Side-chain replacements in a minibinder against an HD domain-containing protein

The target is an HD domain-containing protein from Gammaproteobacteria. The site is a helical surface where exposed hydrophobic side chains lie among charged, mostly acidic, ones. A 64-residue minibinder rests against it with two helices. All structures and outcomes here are computed predictions about the interface, and none has been tested by experiment.

Target sequence: MSSNKLLIKSLDLASKYHAQQKRKSDESPYINHLIEVAVLLTDIAEIDENDELCAAILHDILEDTDITRGEIYKTCGNRVLELVEALTDDKSLSLEERREETLKMLPSKSISVKRIKLADLCSNACTIPSGWSPERKVDYFFWLDQVADICAISSLSLYNEYLKRRAEYFSK

Starting binder sequence: NPEIDRLYRQVGRYLRLYRRLFNLRMANGGLGARYRRLQRRVRRKLHRAYRQAWKLLAEEAAAR

Modelled complex:
């Protein structure tokens, strides 16, 4: 039987550490994105494993906030920390370097990491800022498609959801 | 729109080729510069296909 306490603690951390962060697309609170990623995992991929859901809620917390690894470990345990670490880019690298590192390393990462990444892509597919140049938008979708291809093995249902959202964006 | 469908199929083909070239580069470090050059060529073709699709979508939206 799954414990709801871990999920509630992860939401508490995300709400505190991302409190001032907004989504670029519409200026909504960033936690809305994090909740959507967890919802995609539960509703589309039918995941009920709490560590993966907690990691989805926390997937940007190391990258975007000053939380320590120790605080994540103490609150959520080692498996959640390992998943969040696997989802965190090296901030010292350029965007291009981070993308190449991702393409190099993501194929060997766990199925849980791939599923969270795929749900993250679904949440991001329709949120591209209207002010980006056509060239920048194309480069972004080229990036998303590469990541989705690598992660597809983790969930056919999430992969199909990504394709649906991508098509909807291009149809608008 | 049949032309947009054709461009999506073209994107799919080049995406798979780009991924294959990336894997070959990772497996063959001594040939890295050659595979990077081939990847850049494929990326340019992908970029053209995406831009053409975007142009057609924008034209369809403007016609509404």
């Amino acid at each position: 039987m799954s414990s709801n306490k871990l999920l509630i603690k992860s939401l508490d951390l995300a709400s505190k550490y991302h409190a001032q962060q907004k989504r670029k697309s519409d200026e909504s609170p960033y936690i809305n994105h994090l909740i959507e990623v967890a919802v995609l995992l539960t509703d589309i991929a039918e995941i009920d494993e709490n560590d993966e859901l907690c990691a989805a809620i926390l997937h940007d917390i190391l990258e975007d906030t000053d939380i320590t690894r120790g605080e994540i470990y103490k609150t959520c345990g080692n498996r959640v920390l390992e998943l969040v670490e696997a989802l965190t880019d090296d901030k010292s690298l350029s965007l291009e370097e981070r993308r190449e590192e991702t393409l190099k390393m993501l194929p060997s990462k766990s199925i849980s990491v791939k599923r969270i990444k795929l749900a993250d892509l679904c949440s991001n597919a329709c949120t591209i800022p209207s002010g980006w140049s056509p060239e920048r938008k194309v480069d972004y979708f080229f990036w998303l498609d590469q990541v989705a291809d690598i992660c597809a093995i983790s969930s056919l249902s999430l992969y199909n959801e990504y394709l649906k959202r991508r098509a909807e964006y291009f149809s608008k | 729109n049949p032309e947009i469908d054709r461009l999506y199929r073209q994107v799919g083909r080049y995406l798979r080729l780009y991924r294959r070239l990336f894997n070959l580069r990772m497996a063959n470090g001594g040939l890295g510069a050659r595979y990077r050059r081939l990847q850049r060529r494929v990326r340019r073709k992908l970029h053209r296909a995406y831009r053409q699709a975007w142009k057609l979508l924008a034209e369809e939206a403007a016609a509404r």

In the starting model, binder helix 1 places Leu15 and Tyr18 against target Phe142 and Gln146, Phe22 against target Leu103 and Lys104, and Arg25 in a salt bridge with target Glu100. From helix 2, Arg43, Leu46 and Tyr50 meet target Phe142, while His47, Tyr50 and Trp54 surround target Val138. Binder Tyr8, Trp54 and Leu57 reach target Phe170. Each variant is made from and compared with the current lead, initially this design.

Arg51Ala, in helix 2, is computed to be unfavorable. The arginine only grazes target Pro134, Glu135 and Val138, yet the alanine variant cannot be placed reliably on the target. Losing a positive charge near Glu135 may matter, but such light contacts do not fully explain the result.

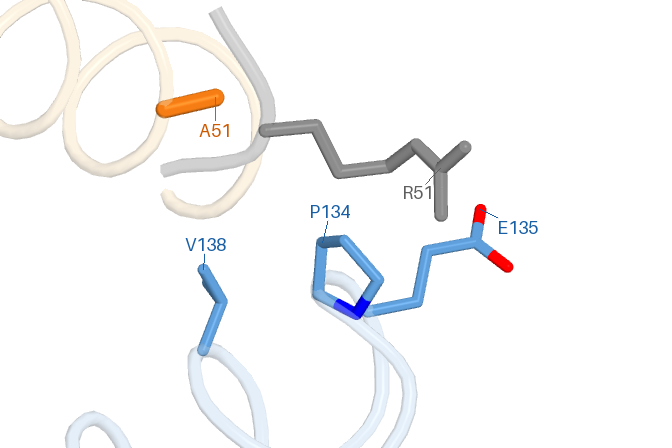
Arg51Ala beside target Pro134, Glu135 and Val138, with the old side chain gray, the new one orange and target residues blue. These views use one predicted model apiece and draw its polar contacts as dashes; the text counts only contacts that most of the models share.

Ala61Lys, near the end of helix 2, leaves the modelled interaction essentially unchanged. Alanine has no persistent partner, whereas lysine reaches target Lys172. Contact between two positive side chains plausibly offers little, and the replacement is not kept.

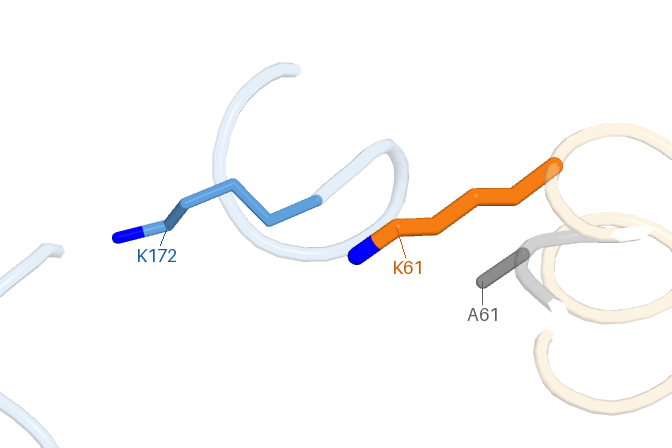
Ala61Lys with target Lys172.

With Leu15Thr/His47Val, one replacement in each helix, the modelled interaction gets weaker. In the current lead, Leu15 lies against target Phe142, Asp145 and Gln146, and His47 against target Val138. Both become shorter, beta-branched residues, and no dependable binding mode emerges. This variant cannot show which replacement is responsible.

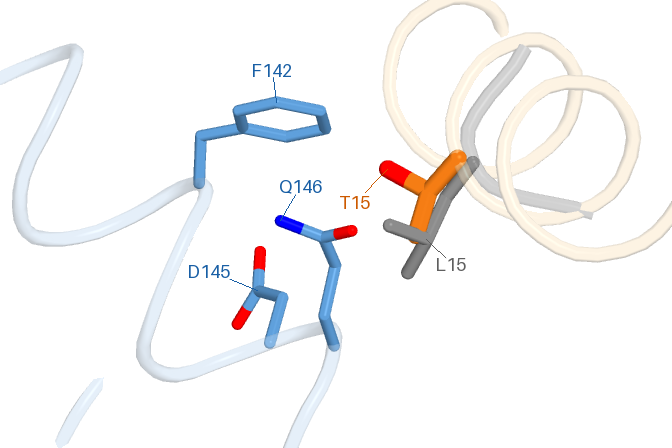
Leu15Thr overlaid on the earlier pose, with target Phe142, Asp145 and Gln146.

His47Gln is computed to be unfavorable. Glutamine remains polar but lacks the flat ring that rests on target Val138, and the binder's placement becomes uncertain. The ring may fit better in this background, and the starting design remains the current lead.

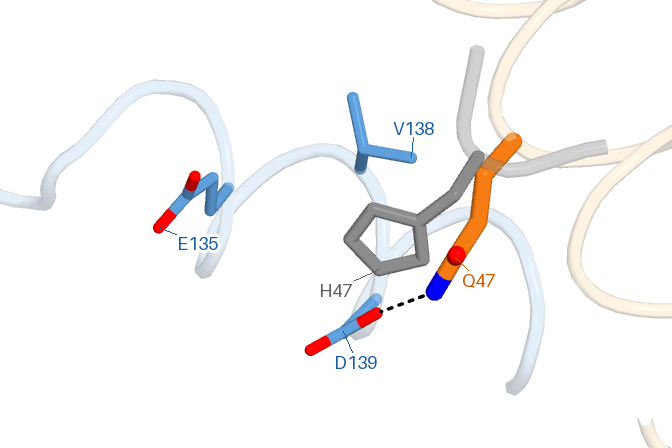
His47Gln with target Glu135, Val138 and Asp139.

Leu46Ala, in helix 2, makes the modelled interaction much stronger. Alanine still touches target Phe142, and new polar contacts appear along helix 1: binder Arg16 forms a salt bridge with target Asp149, while Arg19 and the Leu15 backbone hydrogen-bond to target Gln146. Binder Tyr18 loses contact with Gln146, and Arg43 gives up its bridge to target Asp139. The smaller side chain probably relieves crowding at Phe142 and lets the helices seat better. This variant becomes the current lead.

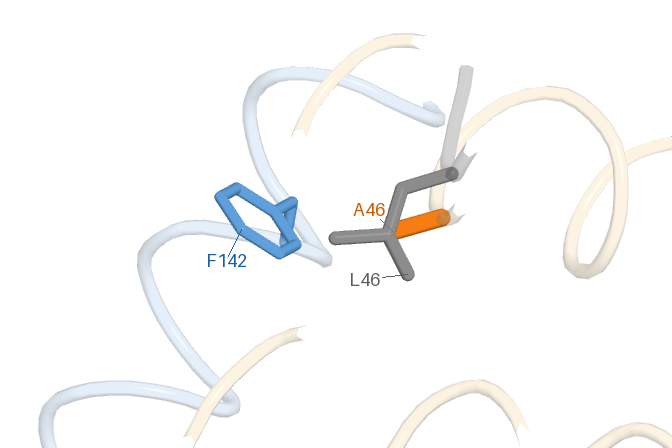
Leu46Ala with target Phe142.

Tyr50Asp, one turn further along helix 2, is computed to be strongly unfavorable. The tyrosine sits among target Val138, Phe141, Phe142 and Asp145 and hydrogen-bonds to Asp145 and Arg166. With aspartate, no credible complex is predicted, likely because it leaves this hydrophobic space unfilled and brings a negative charge toward Asp145.

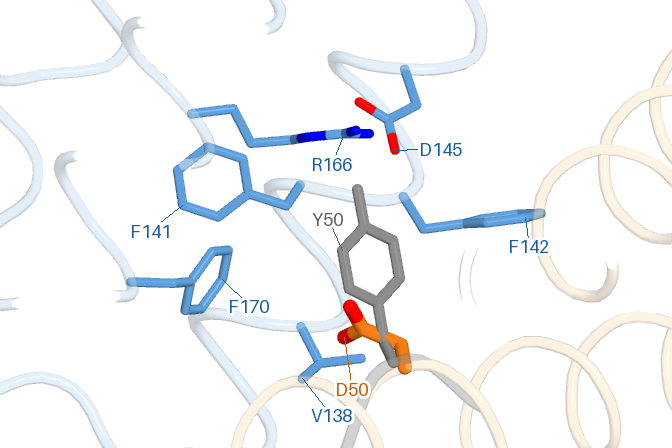
Tyr50Asp overlaid on the earlier pose, with target Val138, Phe141, Phe142, Asp145, Arg166 and Phe170.

Tyr18Phe, in helix 1, is computed to be neutral. Either ring lies against target Phe142, suggesting that the hydroxyl adds little. Binder Trp54 picks up a contact with target Phe141 without evident benefit, and tyrosine stays.

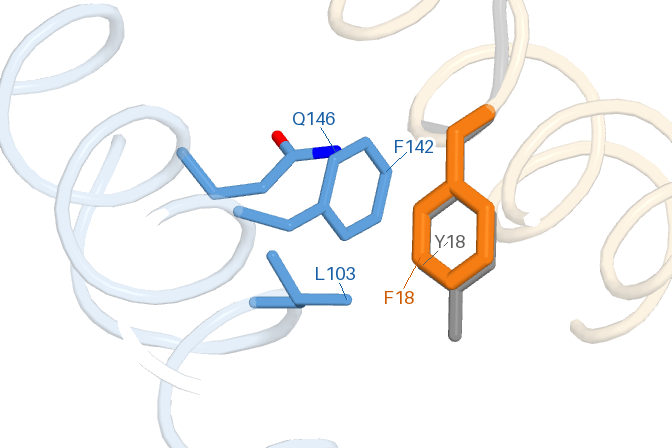
Tyr18Phe with target Leu103, Phe142 and Gln146.

For Arg51Ile/Trp54Val, both in helix 2, the modelled interaction gets much weaker. Ile51 rests on target Val138, which arginine only brushed. Val54, however, meets target Arg166 and Phe170, whereas tryptophan spanned Pro134, Lys137, Val138 and Phe170. The binder shifts, gaining polar contacts with target Glu96 and Glu100 but losing the Leu15 backbone bond to Gln146 and the Arg16 bridge to Asp149. Removal of the broad indole ring is a plausible cause, though neither replacement is tested alone.

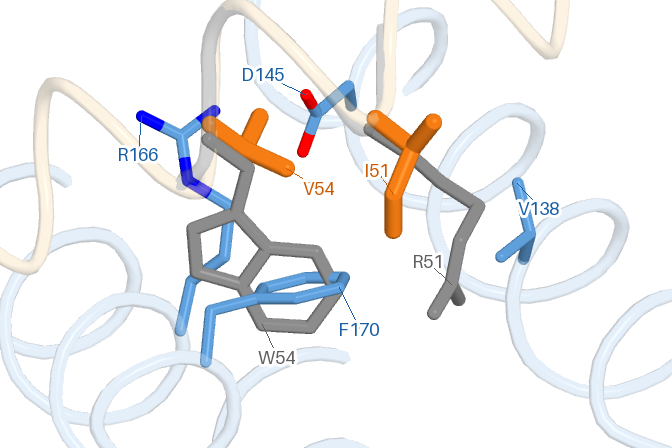
Arg51Ile/Trp54Val with target Val138, Asp145, Arg166 and Phe170, the old binder overlaid on the new pose.

Arg16Asn, in helix 1, is computed to be highly unfavorable. Arginine pairs with target Asp149 in the current lead, a salt bridge that short, neutral asparagine cannot make, and the variant has no well-defined position on the target. Positive charge near Asp149 therefore seems valuable.

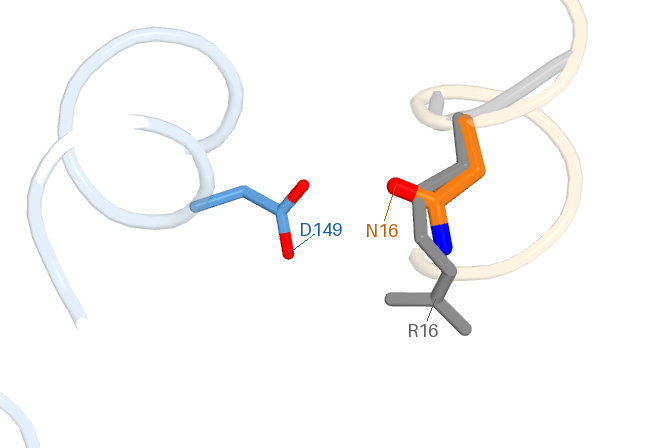
Arg16Asn overlaid on the earlier pose, with target Asp149.

With Leu15Thr alone, the modelled interaction gets stronger. Threonine gives up leucine's contact with target Phe142 but keeps those with Asp145, Gln146 and Asp149, including the backbone hydrogen bond to Gln146. Binder Tyr18 regains Gln146 and Tyr50 settles against target Arg166 and Phe170, although the Arg16 salt bridge and the Arg19 hydrogen bond disappear. A small polar residue may suit these polar neighbors better. The earlier result for Leu15Thr/His47Val could thus reflect the valine, or the Leu46 still present then. Thr15 joins Ala46 in the current lead.

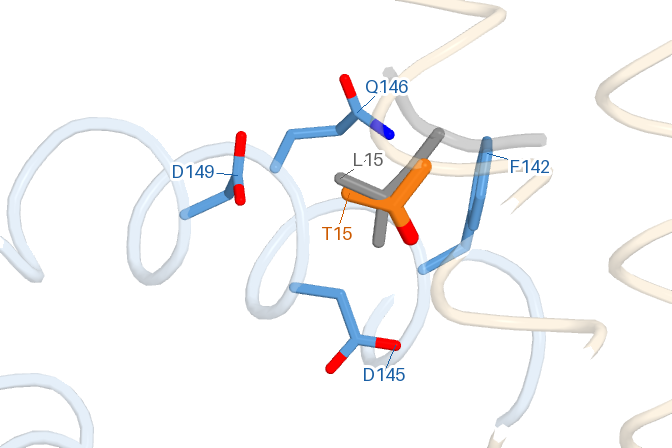
Leu15Thr with target Phe142, Asp145, Gln146 and Asp149.

Asn23Arg/His47Leu greatly weakens the modelled interaction. Asn23, in helix 1, has no lasting target contact, while His47 now touches target Val138, Asp139 and Phe142. The variant yields no trustworthy arrangement of the two chains. Leucine may fit poorly beside Asp139, but an effect of the added arginine cannot be excluded.

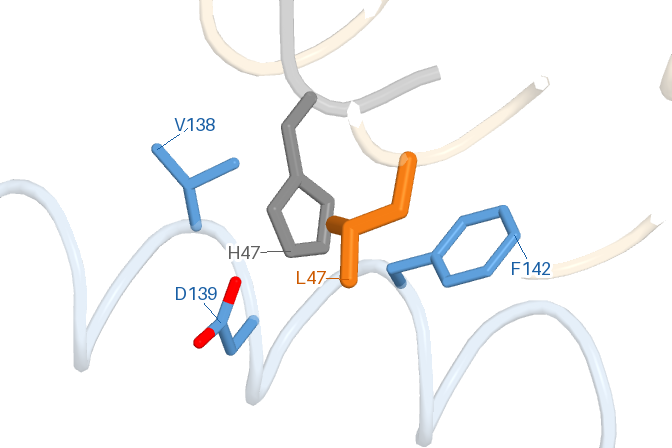
His47Leu with target Val138, Asp139 and Phe142.

Phe22Asp, in helix 1, is computed to be very unfavorable. The phenyl ring covers target Glu100, Leu103 and Lys104, whereas aspartate scarcely reaches Lys104. The binder moves, pulling Thr15 away from target Asp145 and Gln146 and bringing Arg25 close to the like-charged Lys104. New hydrogen bonds from Tyr8 to target Arg166 and from His47 to target Asp139 do not compensate. This patch appears to need nonpolar cover, and an acid may also be repelled by Glu100.

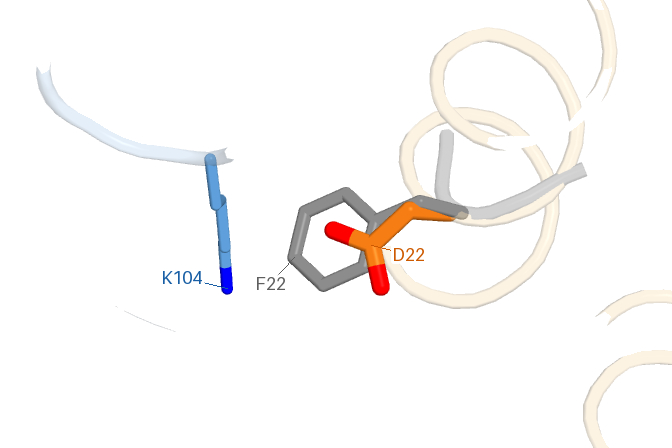
Phe22Asp with target Lys104, the old binder overlaid on the new pose.

His47Asn makes little difference to the modelled interaction. Asparagine loses target Phe142 but stays against Val138 and Asp139, hydrogen-bonding to the latter. Binder Arg51 gains target Pro134, and Arg43 bridges to Asp139 while also approaching the positive target Arg99. These gains and losses may cancel, and histidine is retained.

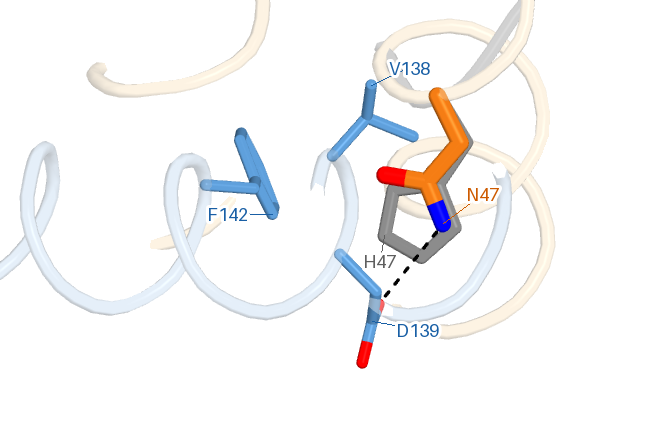
His47Asn with target Val138, Asp139 and Phe142.

With Arg19Phe, in helix 1, the modelled interaction gets far weaker. In the current lead, Arg19 has taken over from Arg16 as the partner of target Asp149, and it also lies along target Ile150. Phenylalanine could offer hydrophobic contact but no charge, and the prediction settles on no clear complex. This again suggests that Asp149 needs a positive partner.

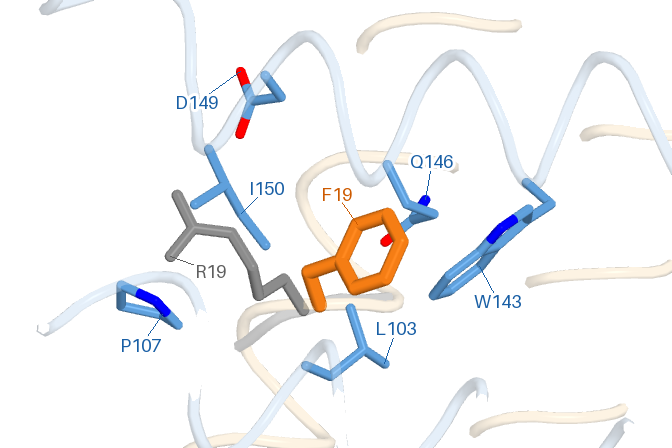
Arg19Phe overlaid on the earlier pose, with target Leu103, Pro107, Trp143, Gln146, Asp149 and Ile150.

Ala53Ile/Leu57Ala, which moves bulk one turn back along helix 2, is computed to be favorable. Previously Leu57 rested on target Phe170 and Ala53 had no stable partner. Now Ile53 just brushes Phe170, and Ala57 lightly touches Phe170 and Ser171. Binder Trp54 gains target Tyr169, and His47 trades its contact with target Phe142 for a hydrogen bond to Asp139. The benefit may come from a subtle reseating of the helix and cannot be assigned to either replacement alone. Both pass into the current lead.

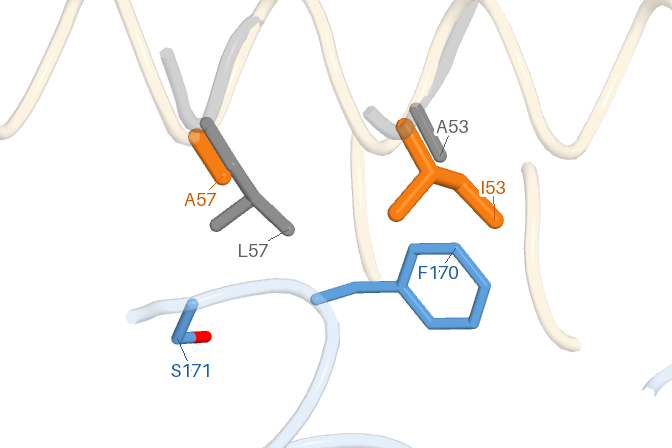
Ala53Ile/Leu57Ala with target Phe170 and Ser171.

His47Met is computed to be about neutral. Methionine keeps the contacts with target Val138 and Asp139 and extends to Glu135, but lacks histidine's hydrogen bond. A new salt bridge from binder Arg43 to Asp139 may offset that loss. The replacement is not carried forward.

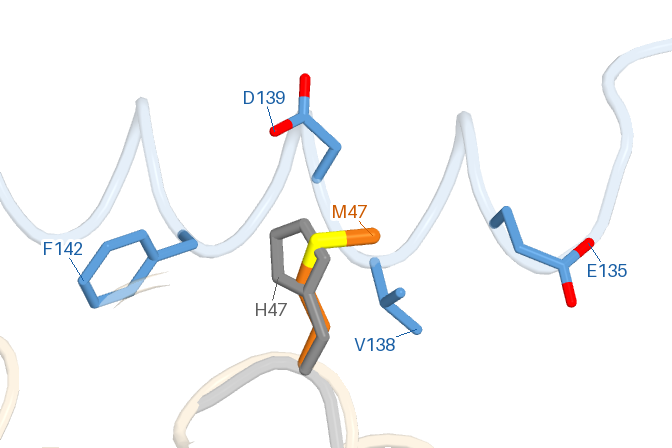
His47Met with target Glu135, Val138, Asp139 and Phe142.

After Arg25Lys, in helix 1, the modelled interaction is much the same. Lysine preserves the salt bridge to target Glu100, although binder Arg36 loses its own bridge to that residue. Either positive side chain appears adequate, and arginine stays.

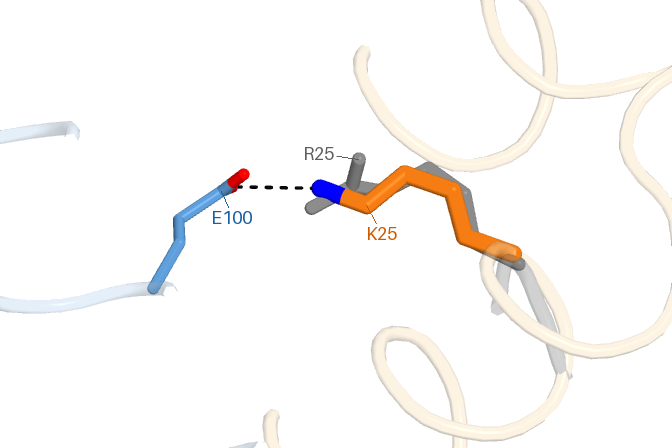
Arg25Lys with target Glu100.

Tyr18Phe, repeated on the current lead, is again computed to be neutral. Both rings contact target Phe142 and Gln146, supporting the inference that the hydroxyl is dispensable. The current lead is unchanged.

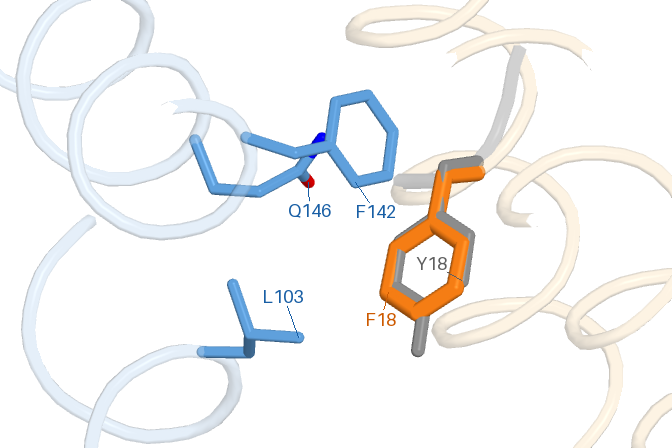
Tyr18Phe beside target Leu103, Phe142 and Gln146.

The best design overall carries Leu15Thr/Leu46Ala/Ala53Ile/Leu57Ala. Its interface is predicted with confidence, and its modelled interaction is much stronger than that of the starting design.

Final binder sequence: NPEIDRLYRQVGRYTRLYRRLFNLRMANGGLGARYRRLQRRVRRKAHRAYRQIWKLAAEEAAAR

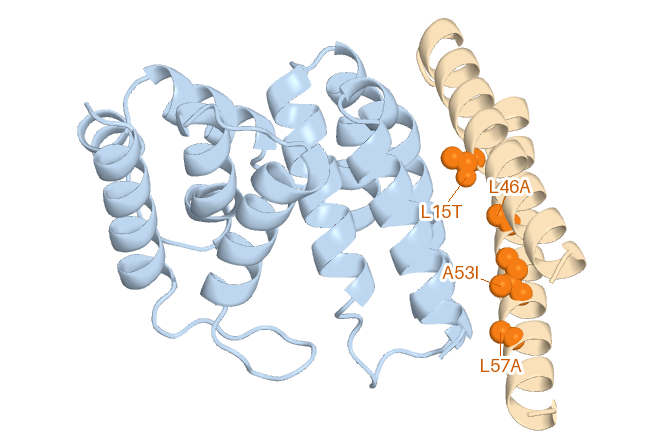
The whole final complex, with the target pale blue, the binder pale orange and side chains that differ from the start as orange spheres.

Against this target, the predictions favor large aromatic side chains over the hydrophobic patches. Binder Tyr50 lies among target Val138, Phe141, Phe142 and Phe170 while hydrogen-bonding to Asp145 and Arg166, and binder Phe22 covers target Leu103 and its neighbors. Binder Trp54 spans target Pro134, Lys137, Val138, Tyr169 and Phe170, though its importance is inferred from a double replacement. Position 18 accepts tyrosine or phenylalanine. Around these rings, the predictions favor positive charge facing the target's acids: arginine at 16 or 19 for Asp149, and arginine or lysine at 25 for Glu100.

Smaller residues are favored at two binder positions, alanine at 46 against target Phe142 and, with that in place, threonine at 15 beside target Asp145, Gln146 and Asp149. Ile53 and Ala57 are favored as a pair. Position 47 follows no simple polarity rule: asparagine and methionine match histidine in later backgrounds, glutamine does worse in the starting one, and valine and leucine appear only in unfavorable pairs. The predictions argue against acids in place of the rings at 22 and 50, removal of the arginine paired with target Asp149, truncation of Arg51, and the combined loss of Arg51 and Trp54.